# Editing a minibinder against a transposase family protein

The binder covers a largely helical surface on its target, a transposase family protein from Actinomycetes. Leucine, valine and aromatic side chains lie there alongside positively charged arginine and lysine.

Target sequence: MRRNESQAVAGELFGCSQSTVSRVTRRLRPLLRQATAEFAGEIRGQAKRSAVIVDGFLAPTGERTGVAGMFSGKRRQVGFNIQAVADLTGRLVDTGLPVPGARHDSKALAESGIADRWASHLRPGGPGMLADLGYLGTAAITGVRKPPGRQLTDVHRACNTAINRLRAAVERCISHLTSWKVLDTGWRGRLNDFPEVLRTVTGLEIYRTWG

Starting 94-residue minibinder: EKRRKKLKKKLEEIKEDLKAVAEEDGDVDMDEFDEQFEAGVEEVKEGSDGEGDDIDDLFFSSLIVLDGFLDVLSPEAQKKVVKEFIKTFVKNAK

This is the structural model for those sequences.
Amino acid sequence: MRRNESQAVAGELFGCSQSTVSRVTRRLRPLLRQATAEFAGEIRGQAKRSAVIVDGFLAPTGERTGVAGMFSGKRRQVGFNIQAVADLTGRLVDTGLPVPGARHDSKALAESGIADRWASHLRPGGPGMLADLGYLGTAAITGVRKPPGRQLTDVHRACNTAINRLRAAVERCISHLTSWKVLDTGWRGRLNDFPEVLRTVTGLEIYRTWG
Amino acid sequence: EKRRKKLKKKLEEIKEDLKAVAEEDGDVDMDEFDEQFEAGVEEVKEGSDGEGDDIDDLFFSSLIVLDGFLDVLSPEAQKKVVKEFIKTFVKNAK
Repeated sequence: MRRNESQAVAGELFGCSQSTVSRVTRRLRPLLRQATAEFAGEIRGQAKRSAVIVDGFLAPTGERTGVAGMFSGKRRQVGFNIQAVADLTGRLVDTGLPVPGARHDSKALAESGIADRWASHLRPGGPGMLADLGYLGTAAITGVRKPPGRQLTDVHRACNTAINRLRAAVERCISHLTSWKVLDTGWRGRLNDFPEVLRTVTGLEIYRTWG
Repeated sequence: EKRRKKLKKKLEEIKEDLKAVAEEDGDVDMDEFDEQFEAGVEEVKEGSDGEGDDIDDLFFSSLIVLDGFLDVLSPEAQKKVVKEFIKTFVKNAK
């Protein structure tokens, strides 16, 4: 069962032989990347007209000997922190580069490249990027943390409620992404190959939502 | 059983959509393609027996269909067929 961990696991996840997975994937990966990238760019351009929502999720990888920083204390699991961006109705518009799972969401926002790509939404006067309190210290629009030993004011409580109501939509986009076994039950291939897999799944999900 | 029948129906729809675009190219040996497709589908069935109709399973199974068409197409037609693949896969993944 564990002869070639990366290829055997990939074949098992996609329900066909290891040699078939390797042949088909190697031939088709560049074509699919090219075909999905143009549409995804168009959708991102359209989505920049309105506010967006960002949230993170963990894409499990299993234990990897000699690789530091992959364990997420928050999620209590080994994997990649994936930053996902959705419109206000919960439709996927972007994902960032995978970041080691130990990275906090506030750091992962920058390290994934999402902060740069969505800089217009992180500037004063821009359309805005909504996020949970794990993004405090970024320019994203978050609620207010309860002060120690005190209650939130009525205004802050109302703001937190409104933000959380809008943010709930991002869970739909994450649910669609994690319907893929490779993002839900775990990536067992080489870590260096995962960014392309994520990019392909992202492009296909954008097509499924917007196309 | 019902899930397997649904997967097979989705793969046939993907195959027919790609076949229609490929036939516009004019020089396609569709009998050779059909033989390669059936061989690939049998290999997938052996590896996926008893599995559900998850989106991963549809994706990889439909990649076998796409791979079969690419062998018989011009480079220009390949681009058209890949774009159609994205559309028809997404339609059938719902």

All structures and binding effects described here are computed predictions, with no experimental measurement behind them. Each variant is compared with the reference, the best design so far.

## K94R

Problem: What happens when the binder's last residue changes from lysine to arginine?

Solution: The edit is computed to be neutral and is not kept. Both positively charged side chains only graze target R208.

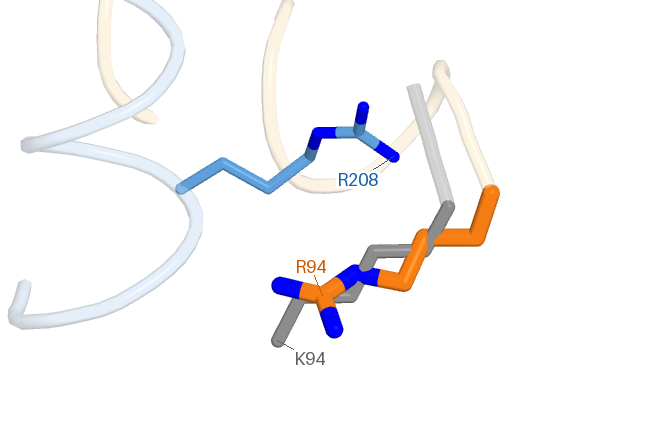
K94R near target R208, with the old side chain gray, the new one orange and the target blue. Each close-up shows one of several predicted models, with close polar atoms joined by dashes; the description keeps to bonds found in a majority of the models.

## A93F

Problem: How does a phenylalanine fare in the binder's terminal loop?

Solution: The calculation is indifferent, so alanine stays. Binder A93 brushes target R208, while the larger ring finds no lasting partner.

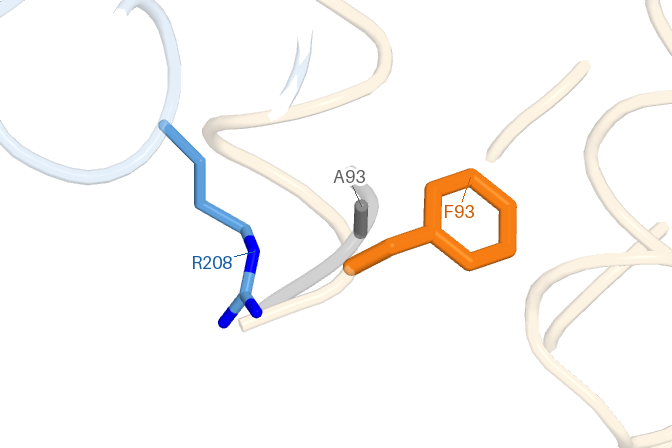
A93F with target R208.

## V90G

Problem: What follows from removing the valine side chain at this position in binder helix 4?

Solution: V90G is strongly disfavored by the calculation and is dropped. Valine rests against target Y207 and R208, and the glycine variant cannot be placed reliably. Glycine probably costs both packing and helix stability.

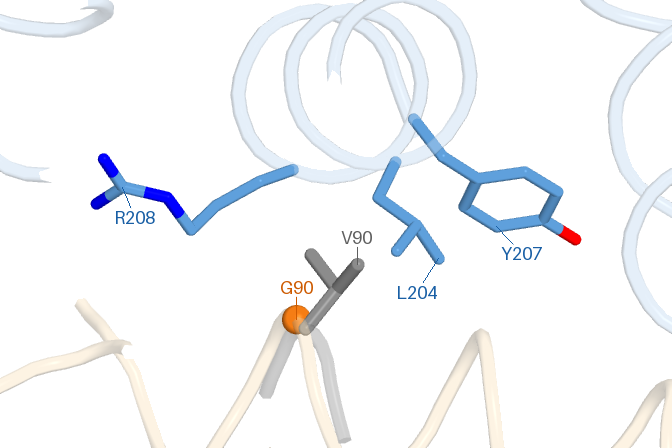
V90G with target L204, Y207 and R208.

## S48N

Problem: Does it matter whether this binder loop carries serine or asparagine?

Solution: Little change is expected, and serine remains. Binder S48 lies against target G15, with a hydrogen bond between their backbones. Asparagine only skims target L13, F14 and G15, suggesting that the bond is dispensable.

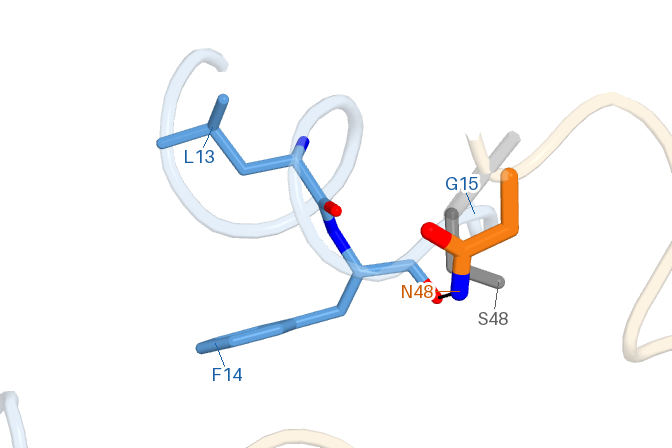
S48N with target L13, F14 and G15.

## I55L + K79L

Problem: What do leucines in binder helices 3 and 4 do together?

Solution: The pair is computed to make little difference and is not adopted. Binder L55 meets target W180 as isoleucine does, and L79 reaches target Q34 where lysine has no stable contact. Binder K83 gains a salt bridge to target E38, but binder F60 and F85 lose target T20 and L32, respectively. Gains and losses may cancel.

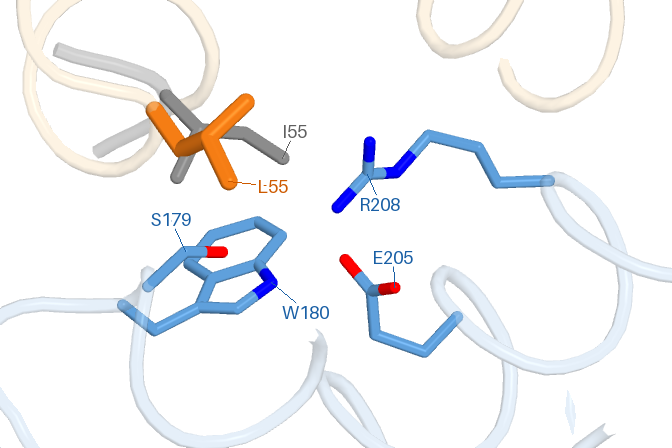
I55L with target S179, W180, E205 and R208.

## K94E

Problem: What if the binder's last side chain reverses its charge?

Solution: The calculation shows no real preference, leaving the reference unchanged. Glutamate could in principle pair with target R208, which lysine grazes, but it makes no persistent contact, perhaps because the chain end is mobile.

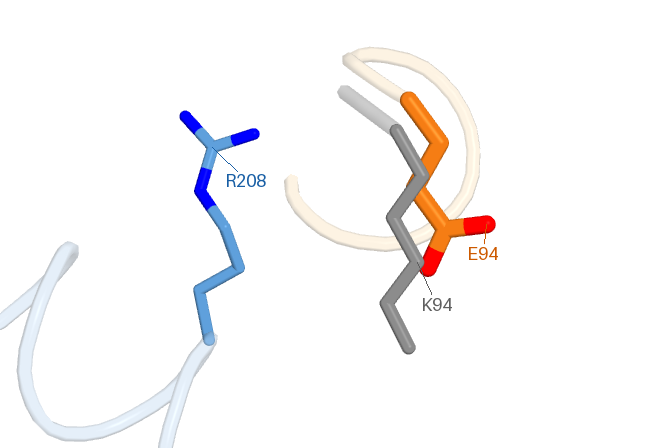
K94E with target R208.

## I55R

Problem: How does arginine compare with isoleucine at the start of binder helix 3?

Solution: I55R is expected to hurt and is set aside. Isoleucine leans on target W180, whereas the arginine variant has no dependable binding arrangement. With leucine tolerated in the earlier pair, this site seems to prefer a nonpolar side chain.

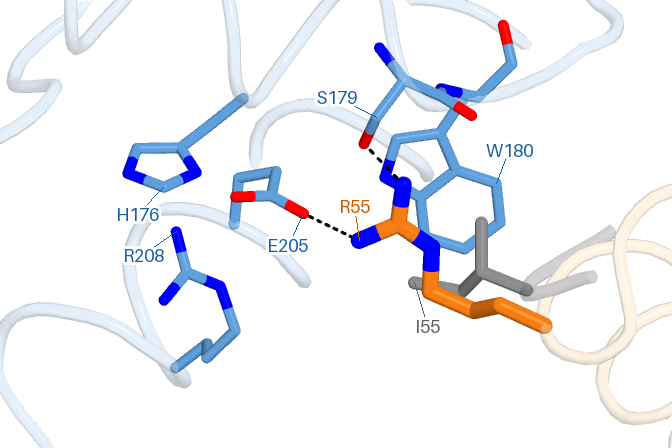
I55R with target H176, S179, W180, E205 and R208.

## D56K

Problem: What does a charge reversal do one residue further along?

Solution: It is computed to be highly unfavorable, so aspartate stays. Binder D56 touches target F14, W180 and K181 and hydrogen-bonds to the backbone of target K181 and V182. The lysine variant's placement is uncertain. A likely reason is that its side chain cannot accept hydrogen bonds from backbone amides and brings positive charge near target K181.

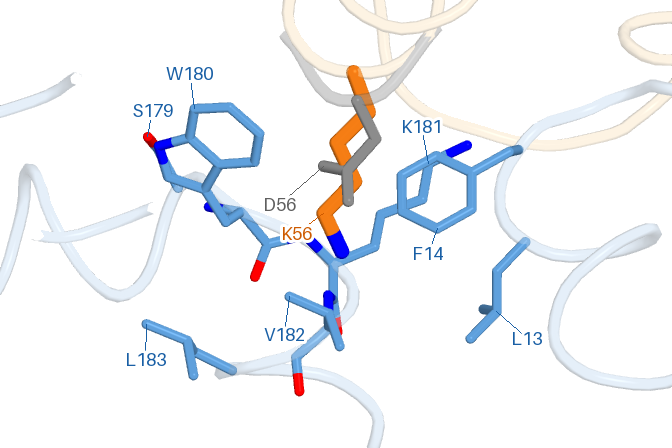
D56K laid onto the earlier design's pose, with target F14, W180, K181 and V182.

## F60M + G68W

Problem: What results when binder helix 3 takes both a methionine and a tryptophan?

Solution: The calculation favors the pair, which becomes the reference. Binder F60 contacts target F14, C16, T20, V21 and V24, and M60 retains F14, V21 and V24. Binder position 68 has no regular target partner before or after. Flexible methionine may fit more easily, or replacing glycine may steady the helix, but neither edit is tested alone.

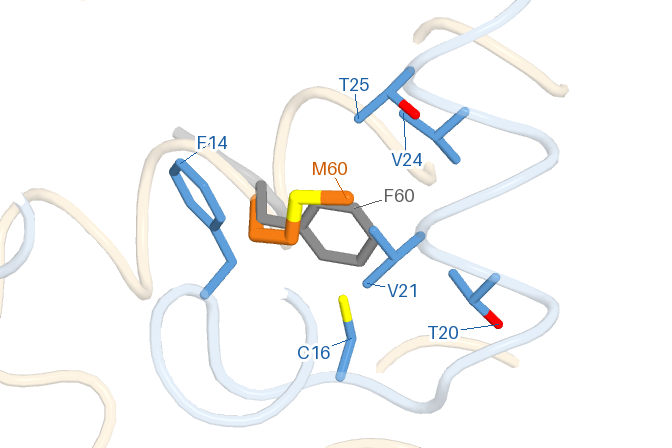
F60M with target F14, C16, T20, V21, V24 and T25.

## F89Q

Problem: What happens when glutamine replaces an aromatic ring in binder helix 4?

Solution: This edit is expected to hurt badly and is rejected. Binder F89 nestles against target W180 and L204, and with glutamine no convincing complex emerges. A polar amide is probably a poor cover for this nonpolar patch.

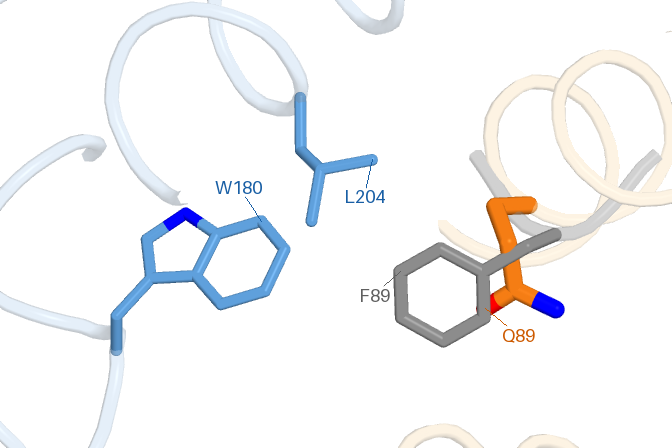
F89Q with target W180 and L204.

## K79L

Problem: How does K79L fare as a single edit on the current reference?

Solution: It is computed to be favorable and is carried forward. Lysine makes no lasting contact, while leucine settles against target Q34 and A35. Binder V82 also gains target L32, and binder K83 meets target A35 and forms a salt bridge with target E38, suggesting a better-seated helix 4. The earlier neutral variant includes I55L and lacks F60M + G68W, and either difference could explain the contrast.

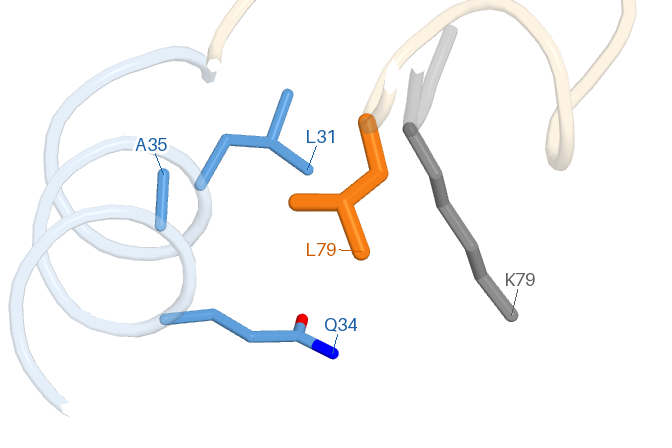
K79L with target L31, Q34 and A35.

## D67Y

Problem: What comes of trading aspartate for tyrosine in binder helix 3?

Solution: The trade is disfavored by the calculation, and aspartate is retained. Binder D67 forms salt bridges with target R23 and R27. Tyrosine still touches both, along with target V24, but lacks the complementary charge. A new hydrogen bond from binder Q78 to target R27 apparently does not compensate.

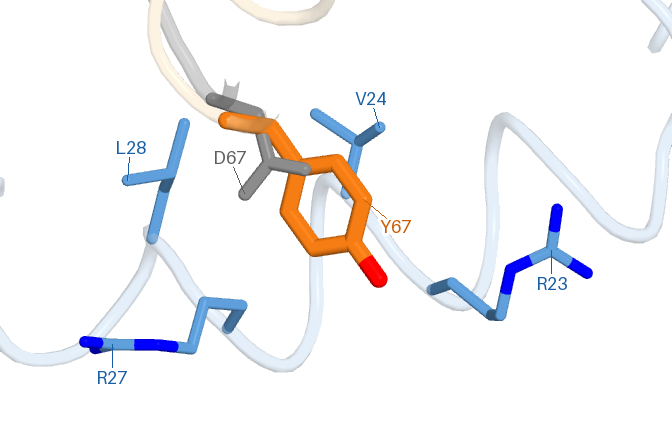
D67Y with target R23, V24, R27 and L28.

## L79F + V82K

Problem: How does binder helix 4 respond to phenylalanine and lysine a turn apart?

Solution: Together they are computed to be very unfavorable, and neither is kept. In the reference, binder L79 covers target Q34 and A35, and binder V82 covers target L31 and L32. The variant yields no trustworthy pose, and this pair alone cannot show which edit is responsible.

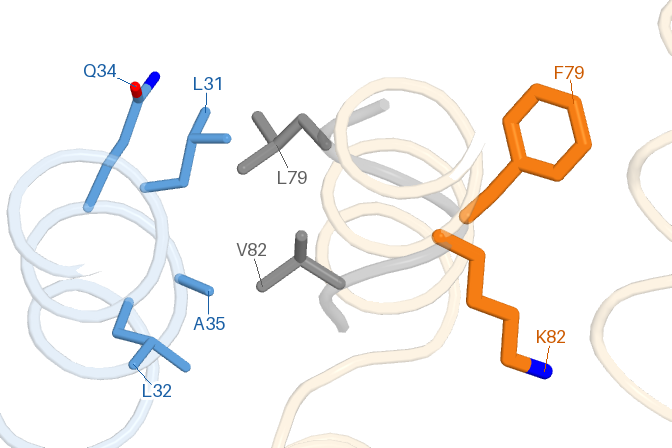
L79F + V82K laid onto the earlier design's pose, with target L31, L32, Q34 and A35.

## V82K

Problem: What does V82K do by itself?

Solution: The calculation strongly disfavors it, so valine stays. The binder again has no reliable placement, plausibly because a charge would be buried against target L31 and L32. V82K suffices to account for the previous result, leaving the effect of L79F unknown.

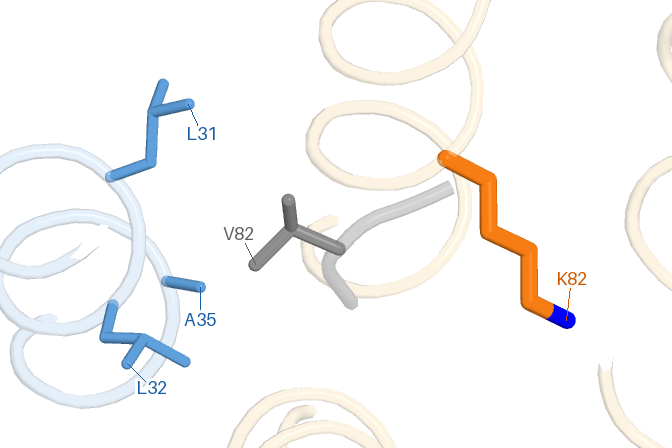
V82K laid onto the earlier design's pose, with target L31, L32 and A35.

## I86L

Problem: What changes when an isoleucine in binder helix 4 becomes its isomer, leucine?

Solution: The swap is expected to hurt greatly and is discarded. Binder I86 fits among target L32, A35, L204 and Y207, while the leucine variant cannot be positioned with confidence. Since size and polarity hardly change, the branching of the side chain probably matters.

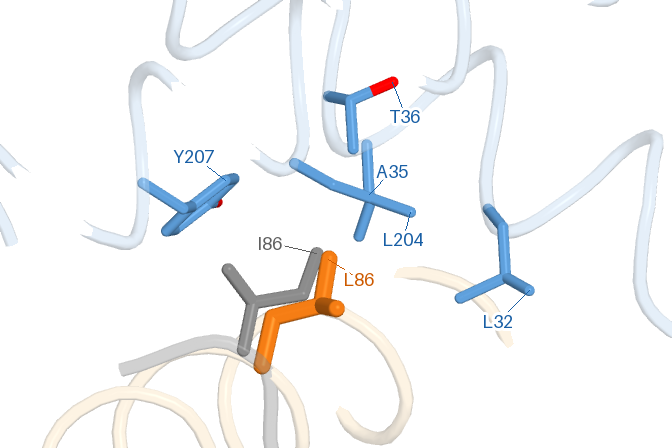
I86L with target L32, A35, T36, L204 and Y207.

## G47E

Problem: What is the effect of glutamate in place of glycine in binder helix 2?

Solution: The computed effect is negligible, and the reference stands. Glycine only brushes target G15, C16 and S17, whereas glutamate hydrogen-bonds to target S17 and T20. Those bonds may merely repay the cost of taking a charged group out of water.

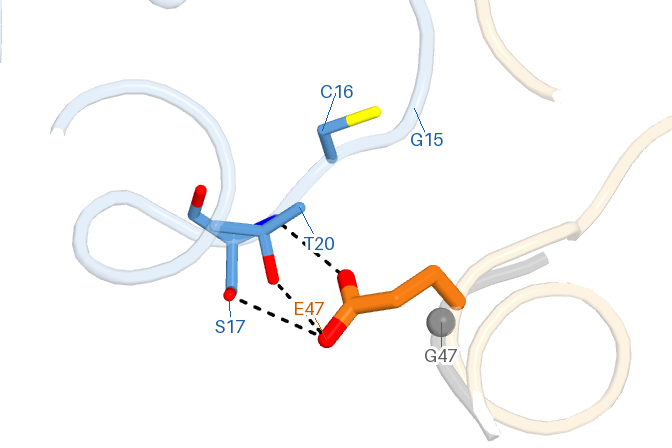
G47E with target G15, C16, S17 and T20.

## G47Y

Problem: What is the effect of tyrosine at the same position?

Solution: G47Y is expected to help and joins the reference. In place of glycine's glancing contacts, the ring lies against target V21. Binder I86 gains target T36, although binder M60 loses target F14 and C16, and binder D54 stops packing against target K181. Covering nonpolar surface may be worth more here than glutamate's hydrogen bonds.

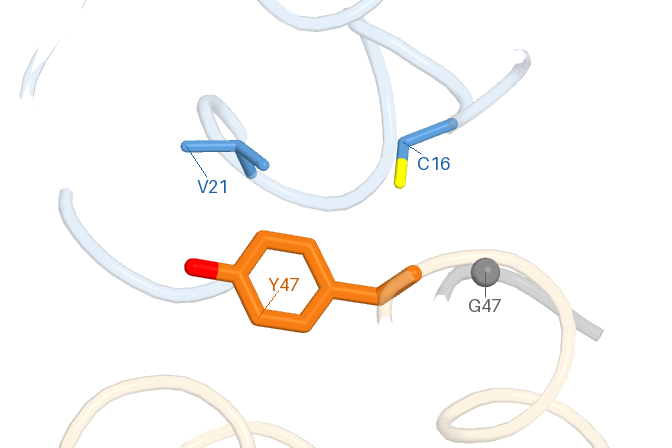
G47Y with target C16 and V21.

## G47Y + F60M + G68W + K79L

The best design overall carries these four edits and is strongly favored by the calculation over the start, with a confidently predicted interface.

Final sequence: EKRRKKLKKKLEEIKEDLKAVAEEDGDVDMDEFDEQFEAGVEEVKEYSDGEGDDIDDLFMSSLIVLDWFLDVLSPEAQLKVVKEFIKTFVKNAK

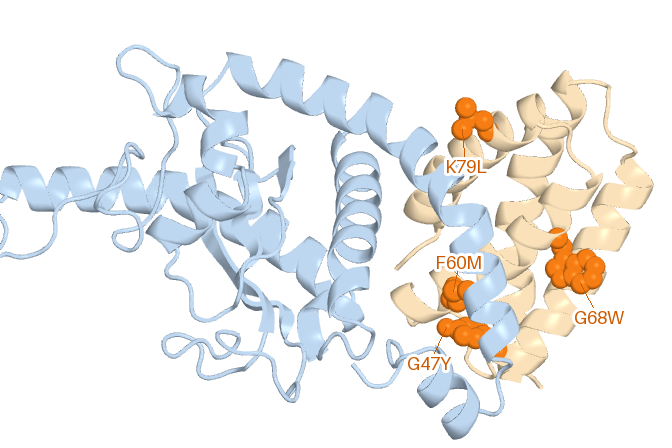
The final complex, with the target pale blue, the binder pale orange and side chains that differ from the start as orange spheres.

## What this target wants from a binder

The predictions favor a nonpolar face built from binder helices 3 and 4. Binder I55 and F89 cover target W180, binder V82 covers target L31 and L32, and binder I86 and V90 meet the stretch from target L204 to R208. Shape appears to count too, with isoleucine strongly preferred to leucine at binder position 86.

Around that face, the predictions favor aspartate at binder position 56, for the backbone of target K181 and V182, and at binder position 67, for target R23 and R27. They also reward added packing from binder Y47 and L79, and favor M60 with W68 as a pair.

The edits to avoid, by these predictions, put charged or polar groups into the nonpolar face, strip binder V90 to glycine or replace either aspartate. The edits tried in the binder's loops are expected to change little.